# Nanobody mutants against threonine synthase

The target was threonine synthase from an unclassified Streptomyces, possibly a single domain of it.

Target sequence: MDREDRIAEREQYGSLGTEVVCRVCGFHGGTYWHEGKPTELRCTCCGAESGIDDLAIPGDWHSVEDIRALRGYWAVQGGLWRLPEARPRDWDILKQFGNLPAEWR

Starting nanobody, numbered sequentially rather than by antibody convention: QVQLVESGGGLVQAGGSLRLACIASGRTAIIFATAWFRQAPGKEREFVAAIRWINGRTYYGESVKGRFTISRDNAKNTVYLQMNRLKPEDTAVYFCAAVTRFVGRLYNEEDYEFWGQGTQVTVSS

Here is the predicted structure of the unmutated complex.
């Protein structure tokens, strides 16, 4: 079963609040999740899309490992920006990883 | 750069099966995803299926879900599309495509960097 085809069941992946940090790379690029629902925002930094590339169930180790695998791939390729014009001049990937909440690390 | 070569197309009766292969070669960065698209005469190119190399996750277009299976063989740099219960409407040129950068939506053809020349699949009634 393809996880993307179950968009209507995505409430289990959200939090009660608003998420403004990309679960994959840590970028503060807008609202990714709002009141348990994905906004479908594509991260301007790593390219991860809310509700597609960041699906994980809190406490589900396998789901969180998928996010970590995507982060690793992105980082190994040099942390390239999907939209380079949005990259801050003093950008630091390690500082950006510091934005990640513990549950998404 | 990556070169992609498709094989396995041909003529098959409705209800039958075919297996397409997409072989990647050339000097390149690690492939992030490989996908199949198809284009019937007079129609727009349509997403069929994709696989992410790093975790093996697969994605399918609605018209093929349950009938087609995408898979990979890491040792051969090859991605396969197993097509079962073929219908006349599956008749198309099938293209494999690959991307080496992270992309979120695997069904957008504009995100794919490298393309094969296509292989014809014809399903007769």
């Amino acid at each position: 079963m393809d996880r993307e085809d179950r968009i209507a069941e995505r409430e289990q992946y959200g939090s009660l609040g608003t998420e403004v940090v990309c679960r994959v790379c840590g970028f503060h690029g807008g609202t990714y999740w709002h009141e348990g629902k994905p906004t479908e925002l594509r991260c301007t930094c790593c390219g991860a899309e809310s509700g597609i590339d960041d699906l994980a169930i809190p406490g589900d180790w396998h789901s969180v490992e998928d996010i970590r695998a995507l982060r690793g791939y992105w980082a190994v390729q040099g942390g390239l920006w999907r939209l380079p014009e949005a990259r801050p001049r003093d950008w630091d990937i390690l500082k950006q990883f510091g934005n990640l909440p513990a549950e998404w690390r | 750069q990556v070169q992609l070569v498709e094989s396995g197309g041909g003529l098959v009766q409705a209800g039958g099966s075919l297996r397409l292969a997409c072989i990647a070669s050339g000097r390149t960065a690690i492939i992030f995803a490989t996908a199949w698209f198809r284009q019937a005469p007079g129609k727009e190119r349509e997403f069929v299926a994709a696989i992410r190399w790093i975790n093996g996750r697969t994605y399918y277009g609605e018209s093929v879900k349950g009938r087609f299976t995408i898979s990979r063989d890491n040792a051969k740099n090859t991605v396969y599309l197993q097509m079962n219960r073929l219908k006349p409407e599956d008749t198309a040129v099938y293209f494999c495509a690959a991307v080496t950068r992270f992309v979120g939506r695997l069904y957008n053809e504009e995100d794919y960097e490298f393309w094969g020349q296509g292989t014809q699949v014809t399903v007769s009634s």

All structures and binding outcomes here were computational predictions, untested by experiment.

## F102L

F102, in the binder's CDR3, had no assignable contacts because the starting design lacked a reliable pose. The F102L variant was predicted to bind far more strongly and became the baseline. L102 packed against target A48 and L70, suggesting that this nonpolar patch suited a smaller aliphatic side chain.

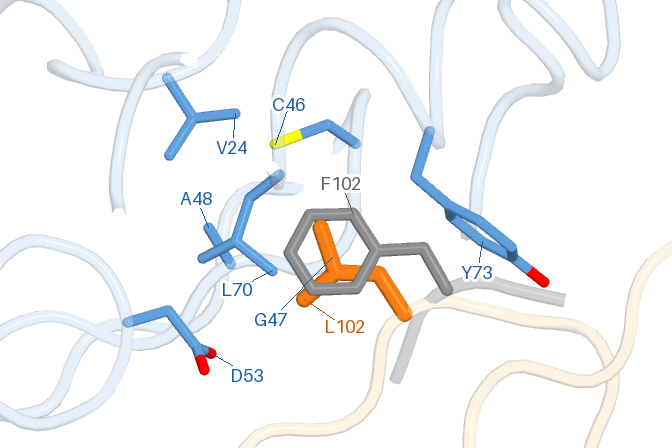
F102L near target A48, L70 and Y73, with the old side chain gray, the new one orange and target residues blue. Throughout, dashed lines are the polar contacts of just the one model drawn; the description keeps to bonds found in a majority of the models.

## I54V and G104S

Binder I54 (CDR2) rested on target A69, while G104 (CDR3) grazed target I52 and D53. Relative to the baseline, this mutant was predicted to bind better, and it was carried forward. V54 additionally reached target Y73. S104 packed against target I52 and hydrogen-bonded to D53 and the G47 and E49 backbone, although binder R105 stopped packing on E49. Either mutation could have supplied the gain.

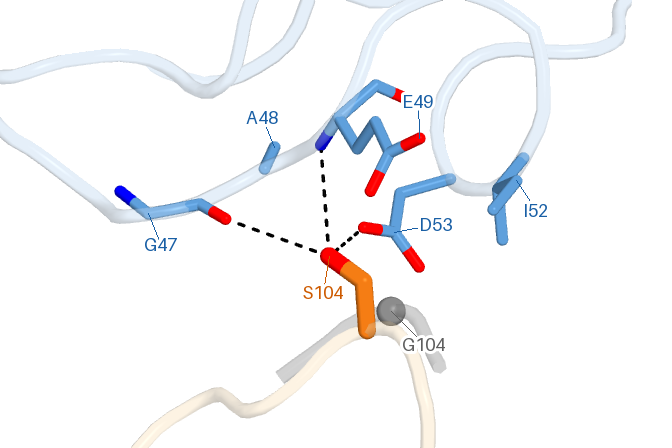
G104S beside target G47, E49, I52 and D53.

## V54K and R101Y

Binder V54 lay against target A69 and Y73, and R101 (CDR3) made a backbone hydrogen bond with Y73. The mutations left the nanobody a much weaker predicted binder. No reliable pose emerged, so contacts could not explain the loss.

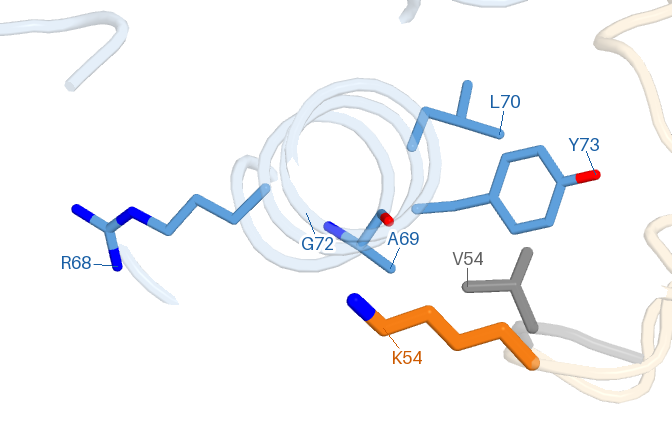
V54K overlaid on the earlier design's pose, near target A69, L70 and Y73.

## R101Y and R105F

Binder R101 had its backbone bond to target Y73, while R105 (CDR3) formed a salt bridge with target E49 and packed against I52. This variant was a far weaker binder than the baseline in the predictions, again without a dependable pose. The shared R101Y came under suspicion, although phenylalanine at 105 also removed a charge suited to E49.

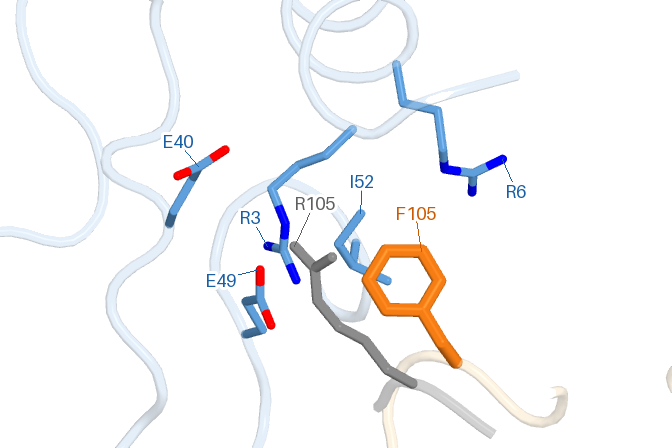
R105F near target E40, E49 and I52.

## F32W and T100L

Binder F32 (CDR1) packed against target L70 and Y73, and T100 (CDR3) made a backbone hydrogen bond with Y73. Relative to the baseline, the pair was expected to bind much worse. Both replacements kept those contacts, while binder V54 lost touch with Y73. Crowding by the larger side chains was plausible, but the contacts explained little.

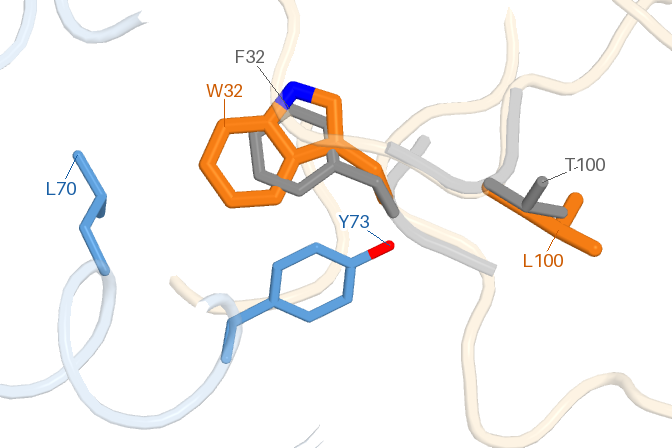
F32W and T100L beside target L70 and Y73.

## R101M, L102I and S104G

Binder R101 bonded to target Y73, L102 lay on A48 and L70, and S104 engaged the target loop from G47 to D53. These mutations left the nanobody a stronger predicted binder, and the mutant became the baseline.

M101 kept the backbone bond. I102 added packing against target G47 and Y73 and a backbone hydrogen bond with R42. G104 gave up the serine's hydrogen bonds, while binder R105 regained packing on target E49 and V54 lost it on Y73. Isoleucine's branching may have fitted the patch better, though no mutation was isolated.

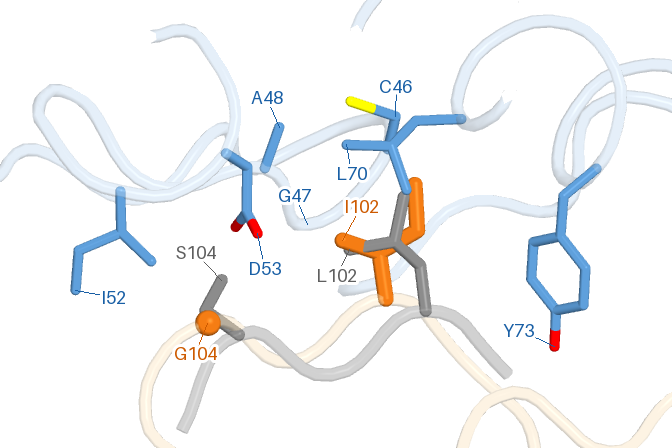
L102I and S104G among target G47, A48, I52, D53, L70 and Y73.

## I31L, R57I and I102L

Binder I31 (CDR1) brushed target Y73, R57 (CDR2) formed a salt bridge with D66, and I102 spanned G47, A48, L70 and Y73. The variant was modelled as a far weaker binder than the baseline. L31 behaved like its predecessor, but I57 could not pair with D66, L102 lost G47 and Y73, and binder M101 lost its bond to Y73. Lost charge pairing and poorer packing may both have contributed.

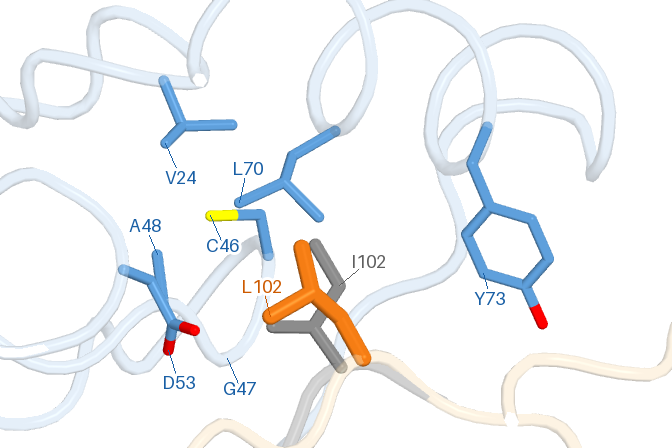
I102L near target G47, A48, L70 and Y73.

## F32I and N55K

Binder F32 covered target L70 and Y73, while N55 (CDR2) had only marginal contact with D66. Relative to the baseline, this mutant was predicted to bind much worse. K55 gained a salt bridge with target D66, but I32 no longer reached L70. Backbone bonds from binder I30, T100 and M101 to Y73 disappeared, apparently outweighing new ones from I30 to target Q77 and G104 to D53.

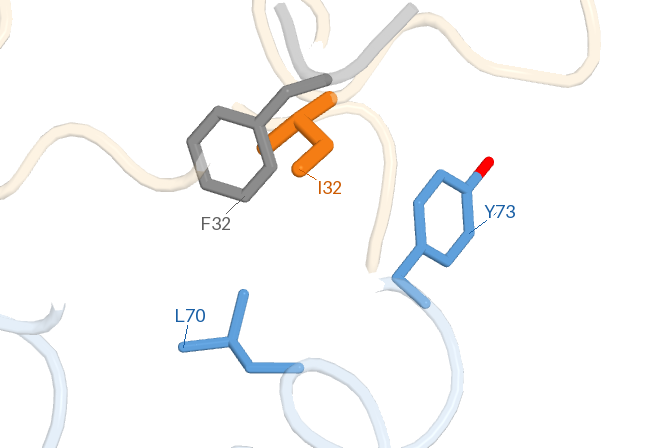
F32I beside target L70 and Y73.

## R52N, N55S and R105L

Binder R52 (CDR2) formed a salt bridge with target D53, N55 skimmed D66, and R105 paired with both E40 and E49. The mutations left the nanobody a weaker binder by prediction. N52 and S55 made no lasting contacts, and L105 retained only packing against target I52. Removing positive charge opposite these acidic loops was the likely cost.

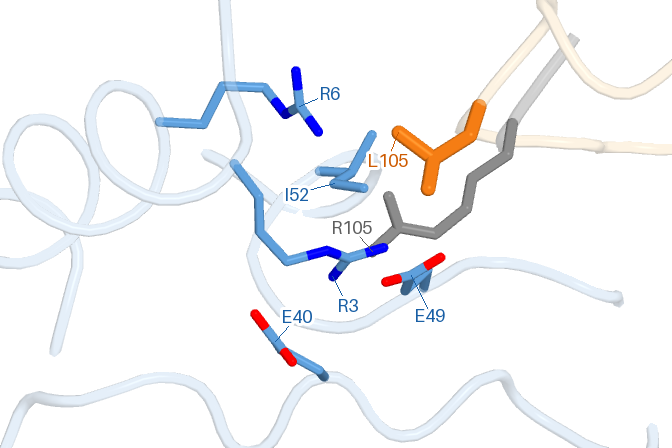
R105L near target E40, E49 and I52.

## F32L and N55K

Binder F32 sat on target L70 and Y73, with N55 just touching D66. This variant was computed to be a much weaker binder than the baseline. L32 missed L70, binder T100 and M101 lost their bonds to Y73, and V54 left target A69. New salt bridges from binder K55 to target D66 and binder D111 to target R42 apparently could not compensate.

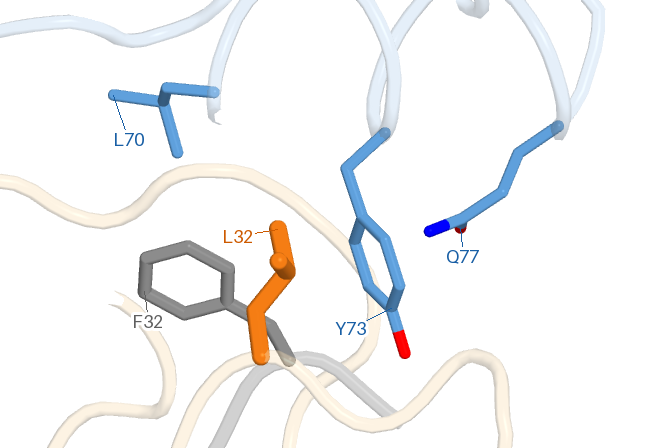
F32L near target L70, Y73 and Q77.

## F32G, T100E and I102V

Binder F32 and I102 both packed against target L70 and Y73, and T100 made a backbone bond with Y73. Relative to the baseline, predicted binding was far worse. With no credible pose, the cause remained uncertain, although two nonpolar contacts had been cut back at once.

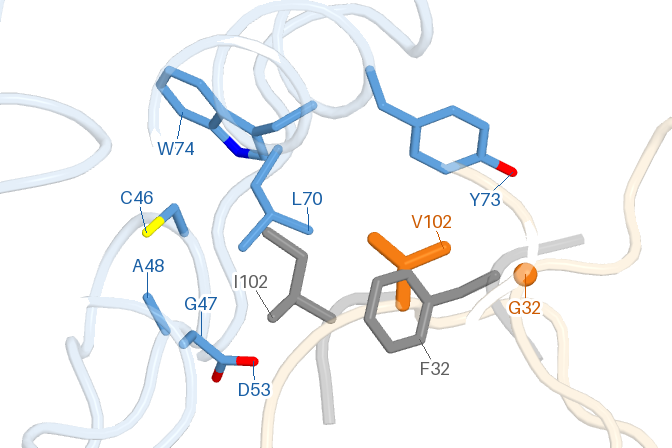
I102V and F32G near target A48, L70 and Y73.

## I31L, F32L and R105G

Binder I31 grazed target Y73, F32 packed against L70 and Y73, and R105 bridged E40 and E49. The mutations left the nanobody a far weaker predicted binder. L31 changed little, L32 lost L70, and G105 offered only a backbone bond with E49. Binder M101 and I102 also disengaged from Y73. New contacts elsewhere seemingly could not offset the damage to both nonpolar and charged regions.

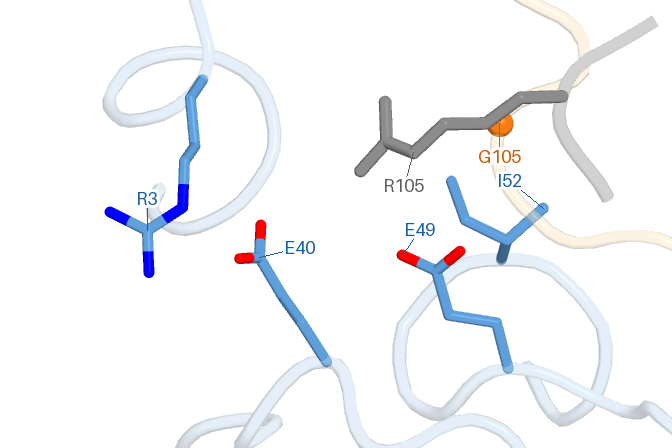
R105G beside target E40, E49 and I52.

## I30R and R52A

Binder I30 (CDR1) packed against target Q77 and made a backbone bond with Y73, while R52 paired with target D53. The variant was essentially no different from the baseline in predicted binding and was not adopted. R30 kept only the backbone bond and A52 had no stable contact, suggesting that neither original side chain was essential.

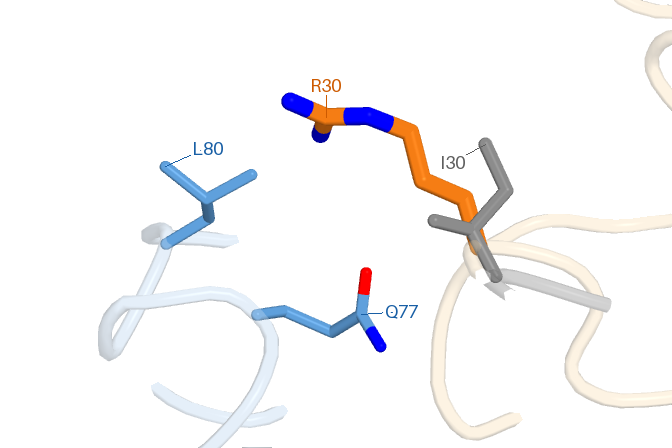
I30R near target Q77 and L80.

## N55G

Binder N55 made only slight contact with target D66. Relative to the baseline, N55G was expected to bind about the same, and the baseline stood. G55 made no persistent contact, while binder V54 gained packing on target L70 and Y73. The asparagine probably contributed little.

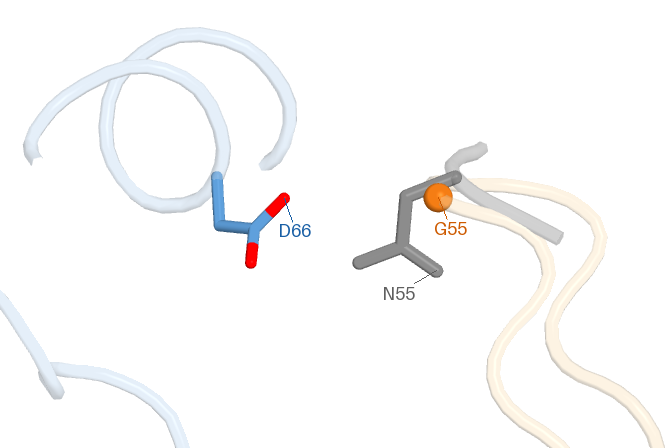
N55G beside target D66.

## F32I

Binder F32 lay across target L70 and Y73. F32I alone left the nanobody a much weaker binder in the modelling. I32 lost L70, and the backbone bonds from binder I30, T100 and M101 to Y73 vanished again. This isolated the mutation and suggested that phenylalanine's particular size and shape held the neighbouring loops in position.

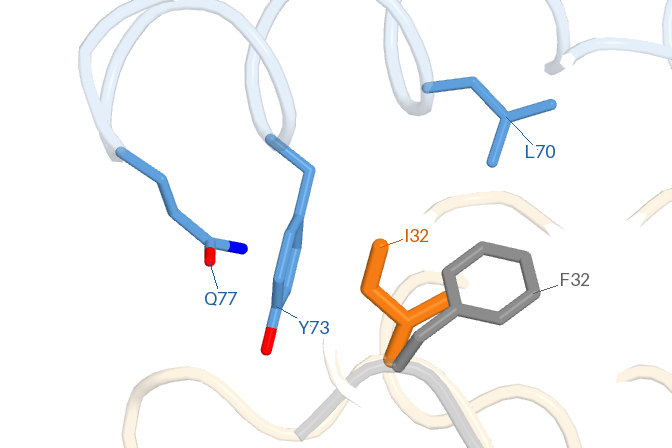
F32I near target L70, Y73 and Q77.

## R52V

Binder R52 formed a salt bridge with target D53. The R52V variant matched the baseline fairly closely in predicted binding and was not retained. The bridge and binder M101's bond to target Y73 were both lost, so each appeared individually dispensable. This pointed tentatively to R105L in the earlier R52N, N55S and R105L mutant.

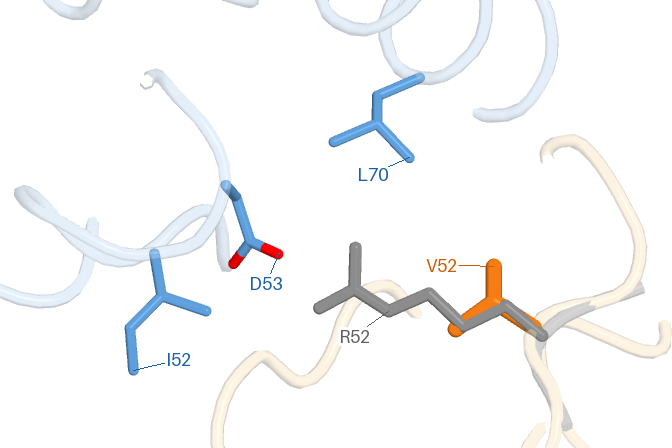
R52V near target I52, D53 and L70.

## Final design and target preferences

The best design carried I54V, R101M and F102I, with position 104 restored to glycine. It had a confidently modelled interface and was predicted to bind far better than the start.

Final sequence: QVQLVESGGGLVQAGGSLRLACIASGRTAIIFATAWFRQAPGKEREFVAAIRWVNGRTYYGESVKGRFTISRDNAKNTVYLQMNRLKPEDTAVYFCAAVTMIVGRLYNEEDYEFWGQGTQVTVSS

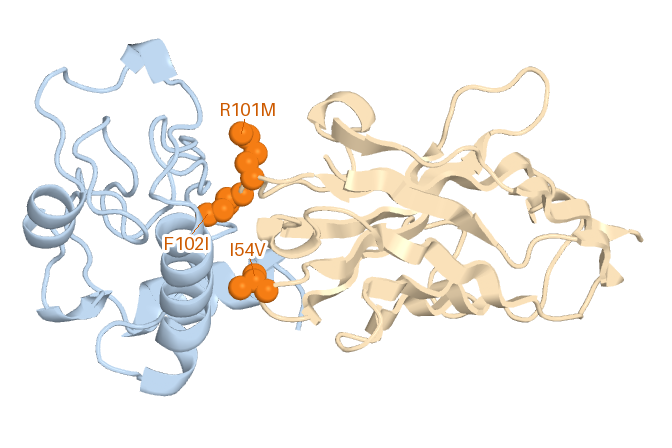
The final complex, with the target pale blue, the binder pale orange and side chains differing from the start as orange spheres.

The predictions favored nonpolar packing around target L70 and Y73, supplied by phenylalanine at binder position 32 and an aliphatic residue, apparently best isoleucine, at 102. Backbone bonds from binder 30, 100 and 101 to Y73 and valine 54 against target A69 completed this region. Arginines at binder 105, facing target E40 and E49, and 57, facing D66, also appeared favored, though neither was changed alone. Binder positions 52 and 55, and probably 30, tolerated substitution.

The predictions argued most clearly against replacing F32 and, less certainly, against tyrosine at 101 or removing the charges at 57 and 105. Added salt bridges did not rescue mutants that had lost the packing of F32.